# Shaping a minibinder against RNA 2',3'-cyclic phosphodiesterase

The target is RNA 2',3'-cyclic phosphodiesterase from Aquifex aeolicus. Its site combines a helical face (E53, A56, I57, I60 and K61) with a strand surface (V4, S168, T170 and I177 through E183).

Target sequence: MKVVRAFVGFFTSKSINEVAERIKKEVDLKIMGKWVEPQNVHMTLQFLGDITEAQAIEVIKNLQEISKKNIPFRIKYKGLGVFPDVKRPRVLWIGVSEGANKLTNLAKEVARLNAKKGIIPKNSKNFVPHVTICRIKSYDRKTLNELLRKYRTVEFGEDEVNKIALISSTLTSVGPIYTVVEEFYLGG

Starting binder, 89 residues: MPFDYSAFRRRLRAALTGDDGPRARRFARALARARRRGDGRRLAELLERRLLPSVPPRRRRVLARQLRDLGSNPGFQLEIQVALQLASQ

In silico complex, binder last:
Amino acid sequence: MKVVRAFVGFFTSKSINEVAERIKKEVDLKIMGKWVEPQNVHMTLQFLGDITEAQAIEVIKNLQEISKKNIPFRIKYKGLGVFPDVKRPRVLWIGVSEGANKLTNLAKEVARLNAKKGIIPKNSKNFVPHVTICRIKSYDRKTLNELLRKYRTVEFGEDEVNKIALISSTLTSVGPIYTVVEEFYLGG
Amino acid sequence: MPFDYSAFRRRLRAALTGDDGPRARRFARALARARRRGDGRRLAELLERRLLPSVPPRRRRVLARQLRDLGSNPGFQLEIQVALQLASQ
């Protein structure tokens, strides 16, 4: 049975796409890991893992339904954070201030409709709106703490969330390749 | 220059539902056969021949390379399958 690794989400605007490169240069090797390339910067509403072609088609039908019931909304990108926590930081991310509740509600609706079709990914963590910029492998604690404090209230930009997509990823020797399998504009 | 999935979907969907019904049906059948076999090279060839004439000449070489690179990508093949299913309705 053929499967694809996929998620529901959208790619971020160009101004936010370059934040990872800017922060990478600022920390000058004191935070090392896999920094996200501009073309790969995205918001995940639901990670699906490996899904079959039949499951992907059901997800697409659900996204079409969701797109008709939701209108575009603004989000503002603010602050830096880490997962799981500052004592064991593994993911460095950009947060969301304005529009975070709308993103959360949208993610819940996606998960609810997919669950009705038996598509229930193993990851059961609560949704926290974020944009990953680095998967950390090593770091200087002082540098990371100062970075998080410096950027706690910094606004990086904004987006209009006006579409949702099924996006697949394929890991290659030079990093992930993302393809947009299908997308729908909100405003239904 | 990154691959423009939105433009590709528009061109592909137009080709599958275009004014020339017999041509559209032959294209759809050829794509469907190549997709069932998982034949990424053939998928790229079919897409190139059908879609590149509508692309500005200066971009054709880049797009052709992109299609050849994507032909065997599972997500790209899924995108083709979705387009085929929509066109059959």

All structures and binding effects here are predictions, not measurements, and may be mistaken. Each trial alters the parent sequence, meaning the best design so far, and is ranked against it.

## The face of helix 5

What does Q81->R do in the binder's helix 5?

Result: The variant ranks about level, and the parent sequence stays. Q81 rests against target E53. Arginine keeps that contact, adds a salt bridge to E53 and reaches target I57. An exposed charge pair may gain little over contact with water.

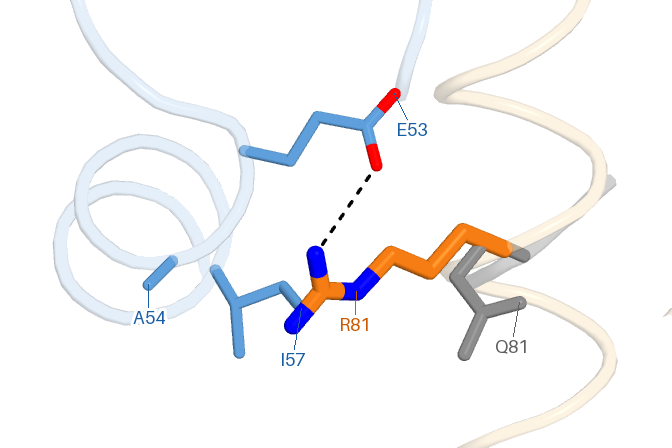
Q81->R beside target E53, A54 and I57, with the old side chain gray, the new one orange and target residues blue. Dashes in these pictures mark polar contacts in a single prediction; the text counts only contacts that most of the models share.

How does G75->F, earlier in the same helix, fare?

Result: It ranks lower and is dropped. Glycine only grazes target V4, S168, T179 and V181, and with phenylalanine the binder cannot be placed reliably. Having no side chain probably lets the helix lie close to the strands, where a ring would not fit.

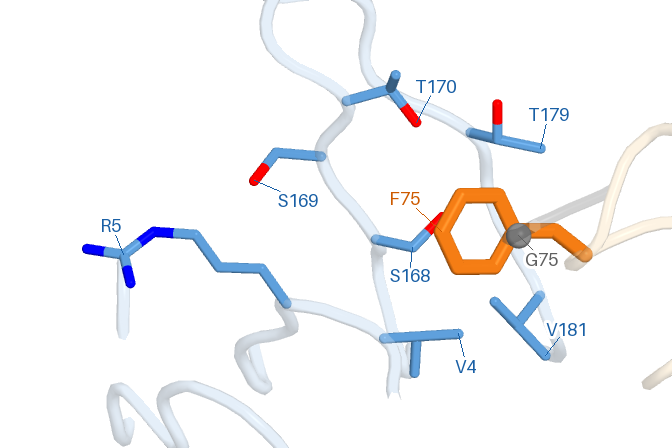
G75->F with target V4, R5, S168, S169, T170, T179 and V181.

What about V82->K, two turns farther along?

Result: Lysine ranks lower, so valine stays. V82 sits against target I60, whereas the variant has no dependable docking position. A likely reason is the cost of pulling a charged group out of water and setting it against a nonpolar surface.

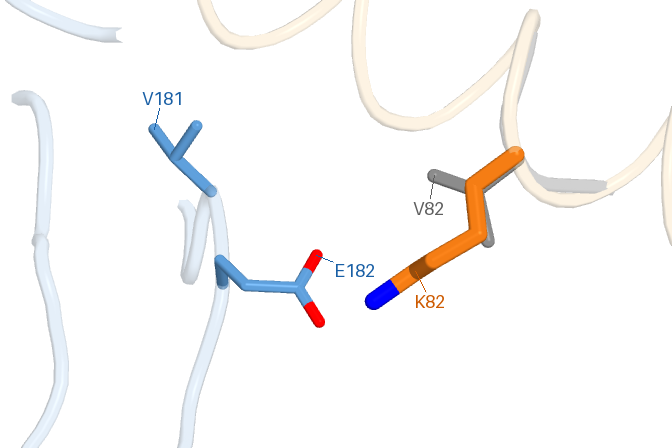
V82->K with target V181 and E182, the old binder overlaid on the new pose.

## The flanking helices 2 and 4

Suppose R35->D reverses a charge in binder helix 2. What follows?

Result: The design ranks lower and is set aside. R35 forms a salt bridge with target E53, though it also lies near the positive target K2. With aspartate the modelled complex becomes uncertain, plausibly because attraction to E53 turns into repulsion.

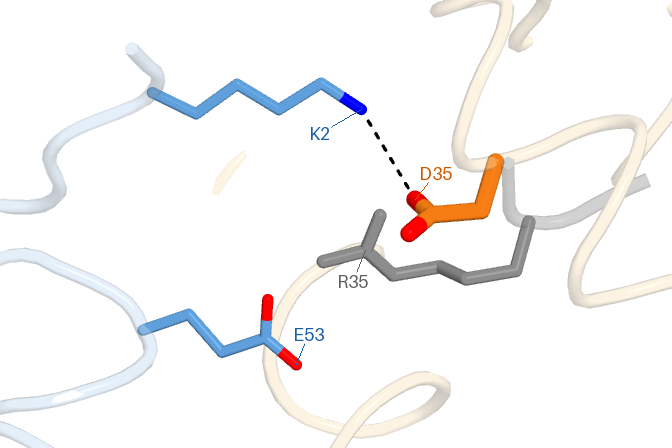
R35->D with target K2 and E53.

Where does L70->Y, in binder helix 4, leave the design?

Result: It ranks lower than the parent sequence, which is retained. Leucine just brushes target T179, and the tyrosine variant yields no trustworthy arrangement. So faint a contact explains little, although a rigid ring may be awkward to accommodate here.

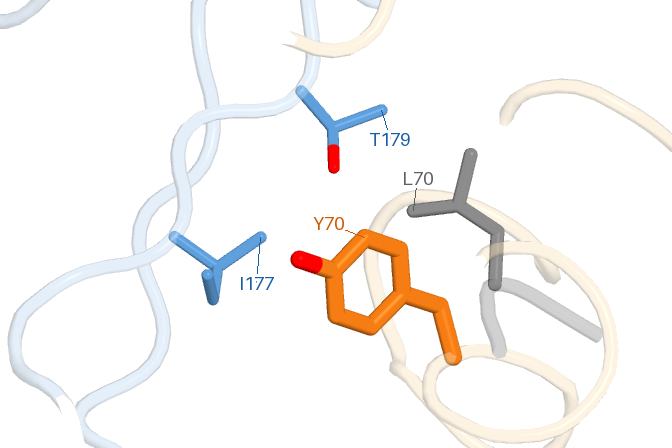
L70->Y with target I177 and T179.

## Along the target's strands

What happens with E79->L in binder helix 5?

Result: This design ranks far higher and becomes the parent sequence. Glutamate lies against target V181, while leucine covers both V181 and T179. The change probably spares the binder from partly burying a charge, and offers a hydrocarbon surface suited to the methyl groups of valine and threonine.

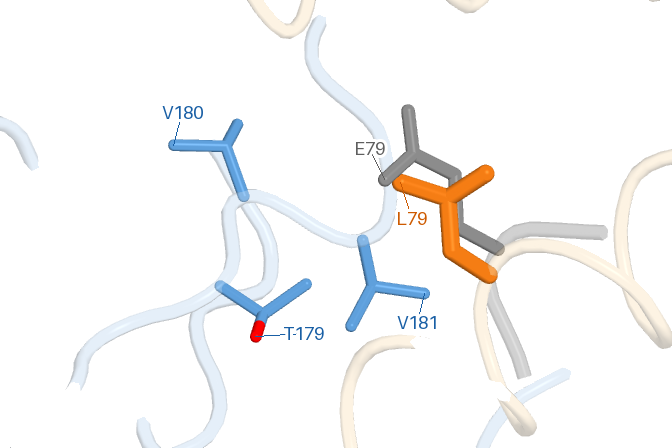
E79->L with target T179, V180 and V181.

How does R9->I, in binder helix 1, compare?

Result: The ranking hardly moves, and arginine is kept. R9 hydrogen bonds to the backbone of target V180 and lies along target E182 and E183, forming salt bridges with them. Isoleucine retains only packing against E182, and binder Y5 loses its hydrogen bond to the backbone of target Y178. Meanwhile, binder S6 gains hydrogen bonds to target K163 and E183, and binder L86 meets target I60. These gains may offset the losses.

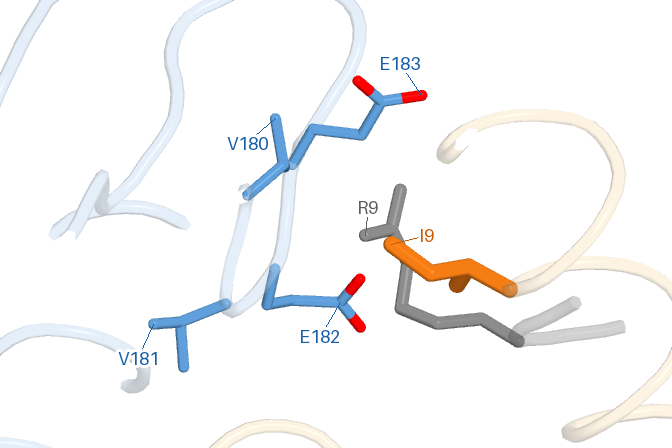
R9->I with target V180, V181, E182 and E183.

What comes of P74->V at the start of binder helix 5?

Result: The variant ranks far lower and is discarded. Proline makes only glancing contact with target V4 and T170, yet with valine the binder's placement is unresolved. Those contacts do not explain so large a fall. Proline restricts the backbone and often suits a helix's first turn, so it may set the local shape.

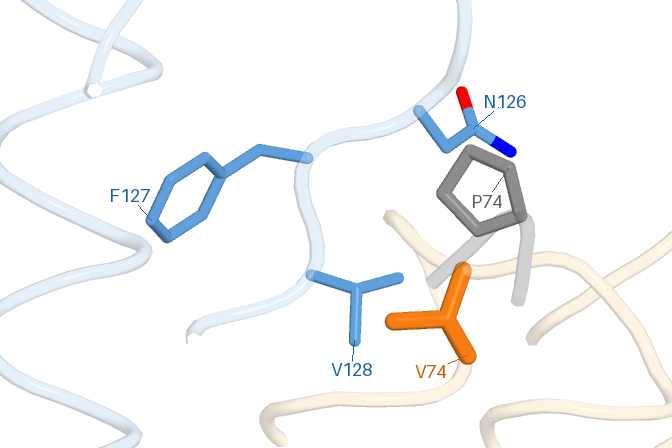
P74->V with target N126, F127 and V128, the old binder superimposed on the new pose.

And F76->H, two residues along?

Result: Histidine also ranks far lower, leaving the parent sequence in place. F76 scarcely reaches target T179, and no reliable complex emerges for the variant. The phenyl ring may support the binder's own packing, a job that a smaller, more polar ring would do poorly.

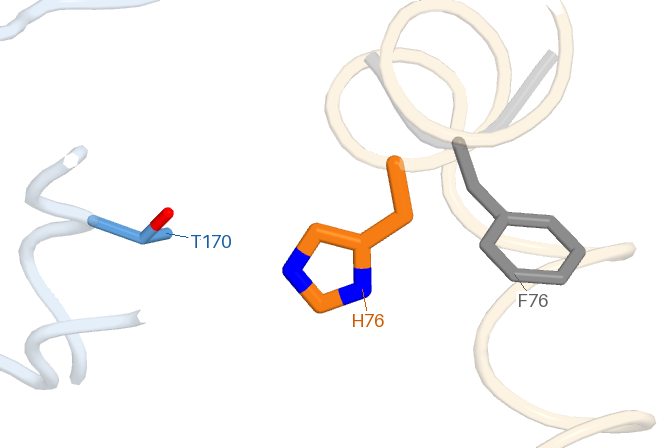
F76->H with target T170, the old binder laid over the new pose.

## The helical face and the edges of the site

What is the effect of Q85->S, late in binder helix 5?

Result: The two designs rank about equally, so glutamine remains. Q85 leans on target I57, which serine hardly reaches, and binder L78 loses its packing against target V4. Glutamine's contact therefore seems to contribute little.

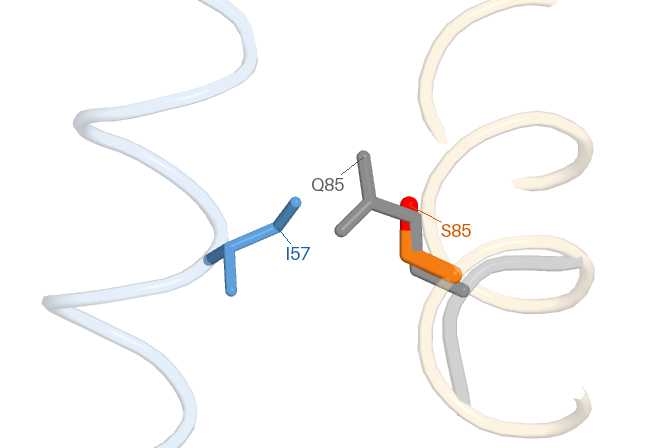
Q85->S with target I57.

How do R23->A and R35->Y, both in binder helix 2, fare together?

Result: The pair ranks slightly higher, and both changes enter the parent sequence. Position 23 has no lasting contact with the target before or after. At 35, tyrosine trades the salt bridge with target E53 for a hydrogen bond and packing against it, and removes the positive charge near target K2. Binder Q85 also gains a hydrogen bond to E53. Engaging E53 without repelling K2 may help, but neither change is tested alone.

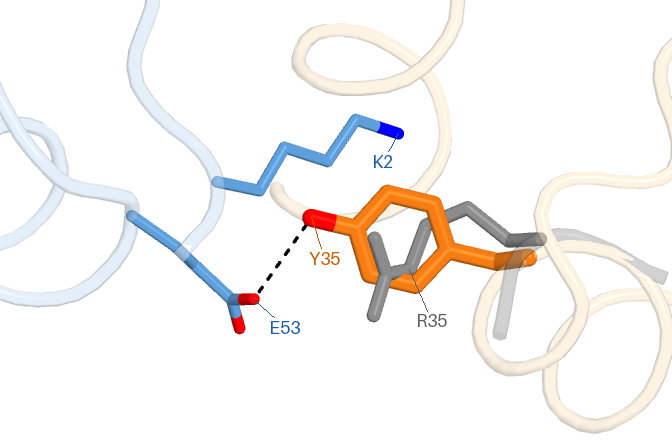
R35->Y with target K2 and E53.

What if binder helix 4 takes both D69->E and L70->R?

Result: The ranking is essentially unchanged, and neither is carried forward. Neither position holds a steady target contact in either design. Elsewhere, packing is lost between binder Y35 and target E53, and between binder V82 and target I57. Flexible arginine may fit at 70 more easily than tyrosine, though the accompanying change and different parent sequence blur that comparison.

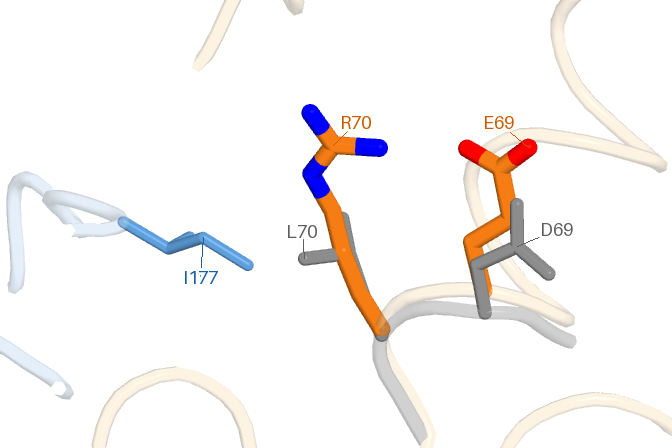
D69->E and L70->R with target I177.

Back in binder helix 5, what does Q85->Y do?

Result: Tyrosine ranks higher and joins the parent sequence. It gives up glutamine's hydrogen bond to target E53, keeps contact with target I57 and extends to target K61. Binder L86 now meets target E182, while binder V82 loses contact with I57. Since serine makes little difference here, the gain plausibly comes from a broad ring covering isoleucine and the hydrocarbon stem of lysine.

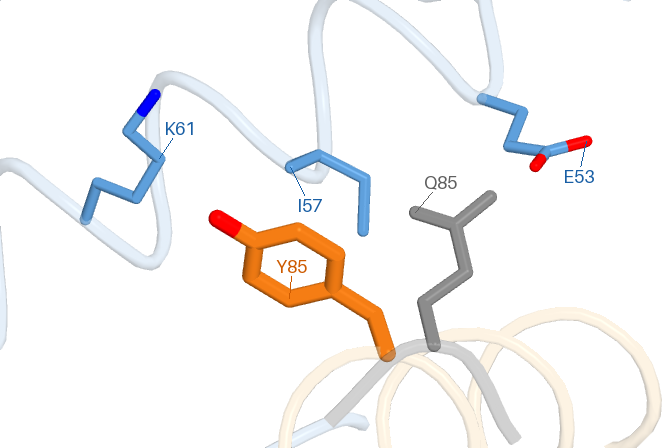
Q85->Y with target E53, I57 and K61.

What follows from pairing Y5->M in binder helix 1 with Y35->K in helix 2?

Result: The combination ranks lower and is not kept. Y5 hydrogen bonds to the backbone of target Y178 and rests on T179 and V180, whereas methionine keeps only T179. At 35, a salt bridge replaces tyrosine's hydrogen bond and packing with target E53. Binder R9 gains packing against target V180 but loses it against E183, along with its salt bridge to E182. Binder L79 also parts from target T179. A looser fit along the strands may be responsible, but the cost cannot be assigned to either change alone.

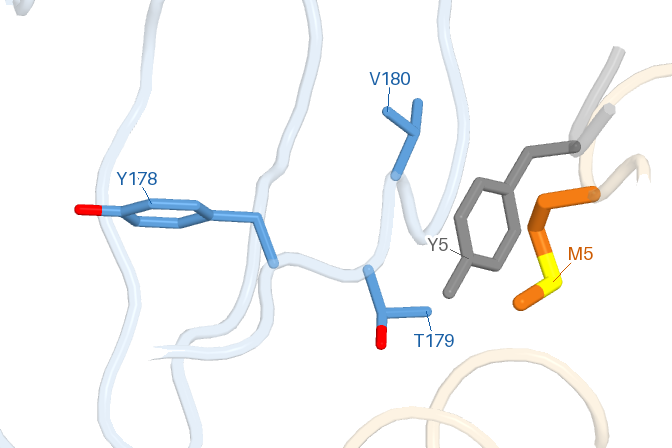
Y5->M with target Y178, T179 and V180.

## The whole interface

The best design carries R23->A, R35->Y, E79->L and Q85->Y. It ranks far higher than the start, and its interface is predicted with confidence.

Final sequence: MPFDYSAFRRRLRAALTGDDGPAARRFARALARAYRRGDGRRLAELLERRLLPSVPPRRRRVLARQLRDLGSNPGFQLLIQVALYLASQ

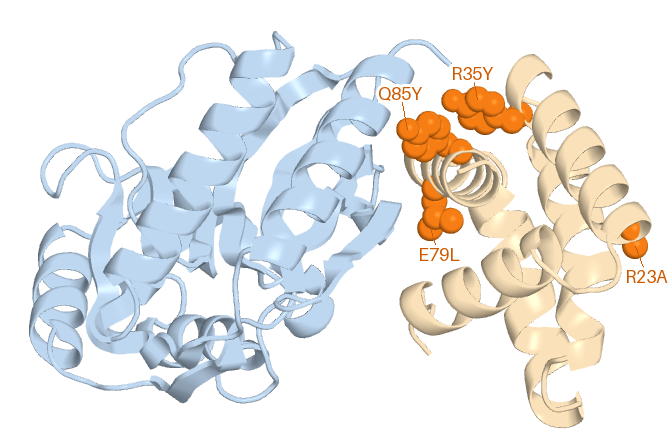
The final complex, with the target pale blue, the binder pale orange and side chains that differ from the start as orange spheres.

So what does this target want from a binder? The predictions favor a largely nonpolar face on helix 5. The clearest preferences are leucine at 79, over target T179 and V181, and tyrosine at 85, over target I57 and K61. Alongside them, binder L78 meets target E53, A56 and V181, and binder V82 meets target I60 and V181.

Polar contacts surround this face. Binder Y35 and Q81 hydrogen bond to target E53, binder N73 to target T170, and binder Y5 and R9 to the target's strand backbone. Salt bridges appear less decisive, since adding one at 81 or removing those at 9 leaves the ranking about level.

The predictions also favor keeping binder P74, G75 and F76, however light their target contacts. They argue against bulk at 75, tyrosine at 70, an acidic side chain at 35 or 79, and lysine at 82.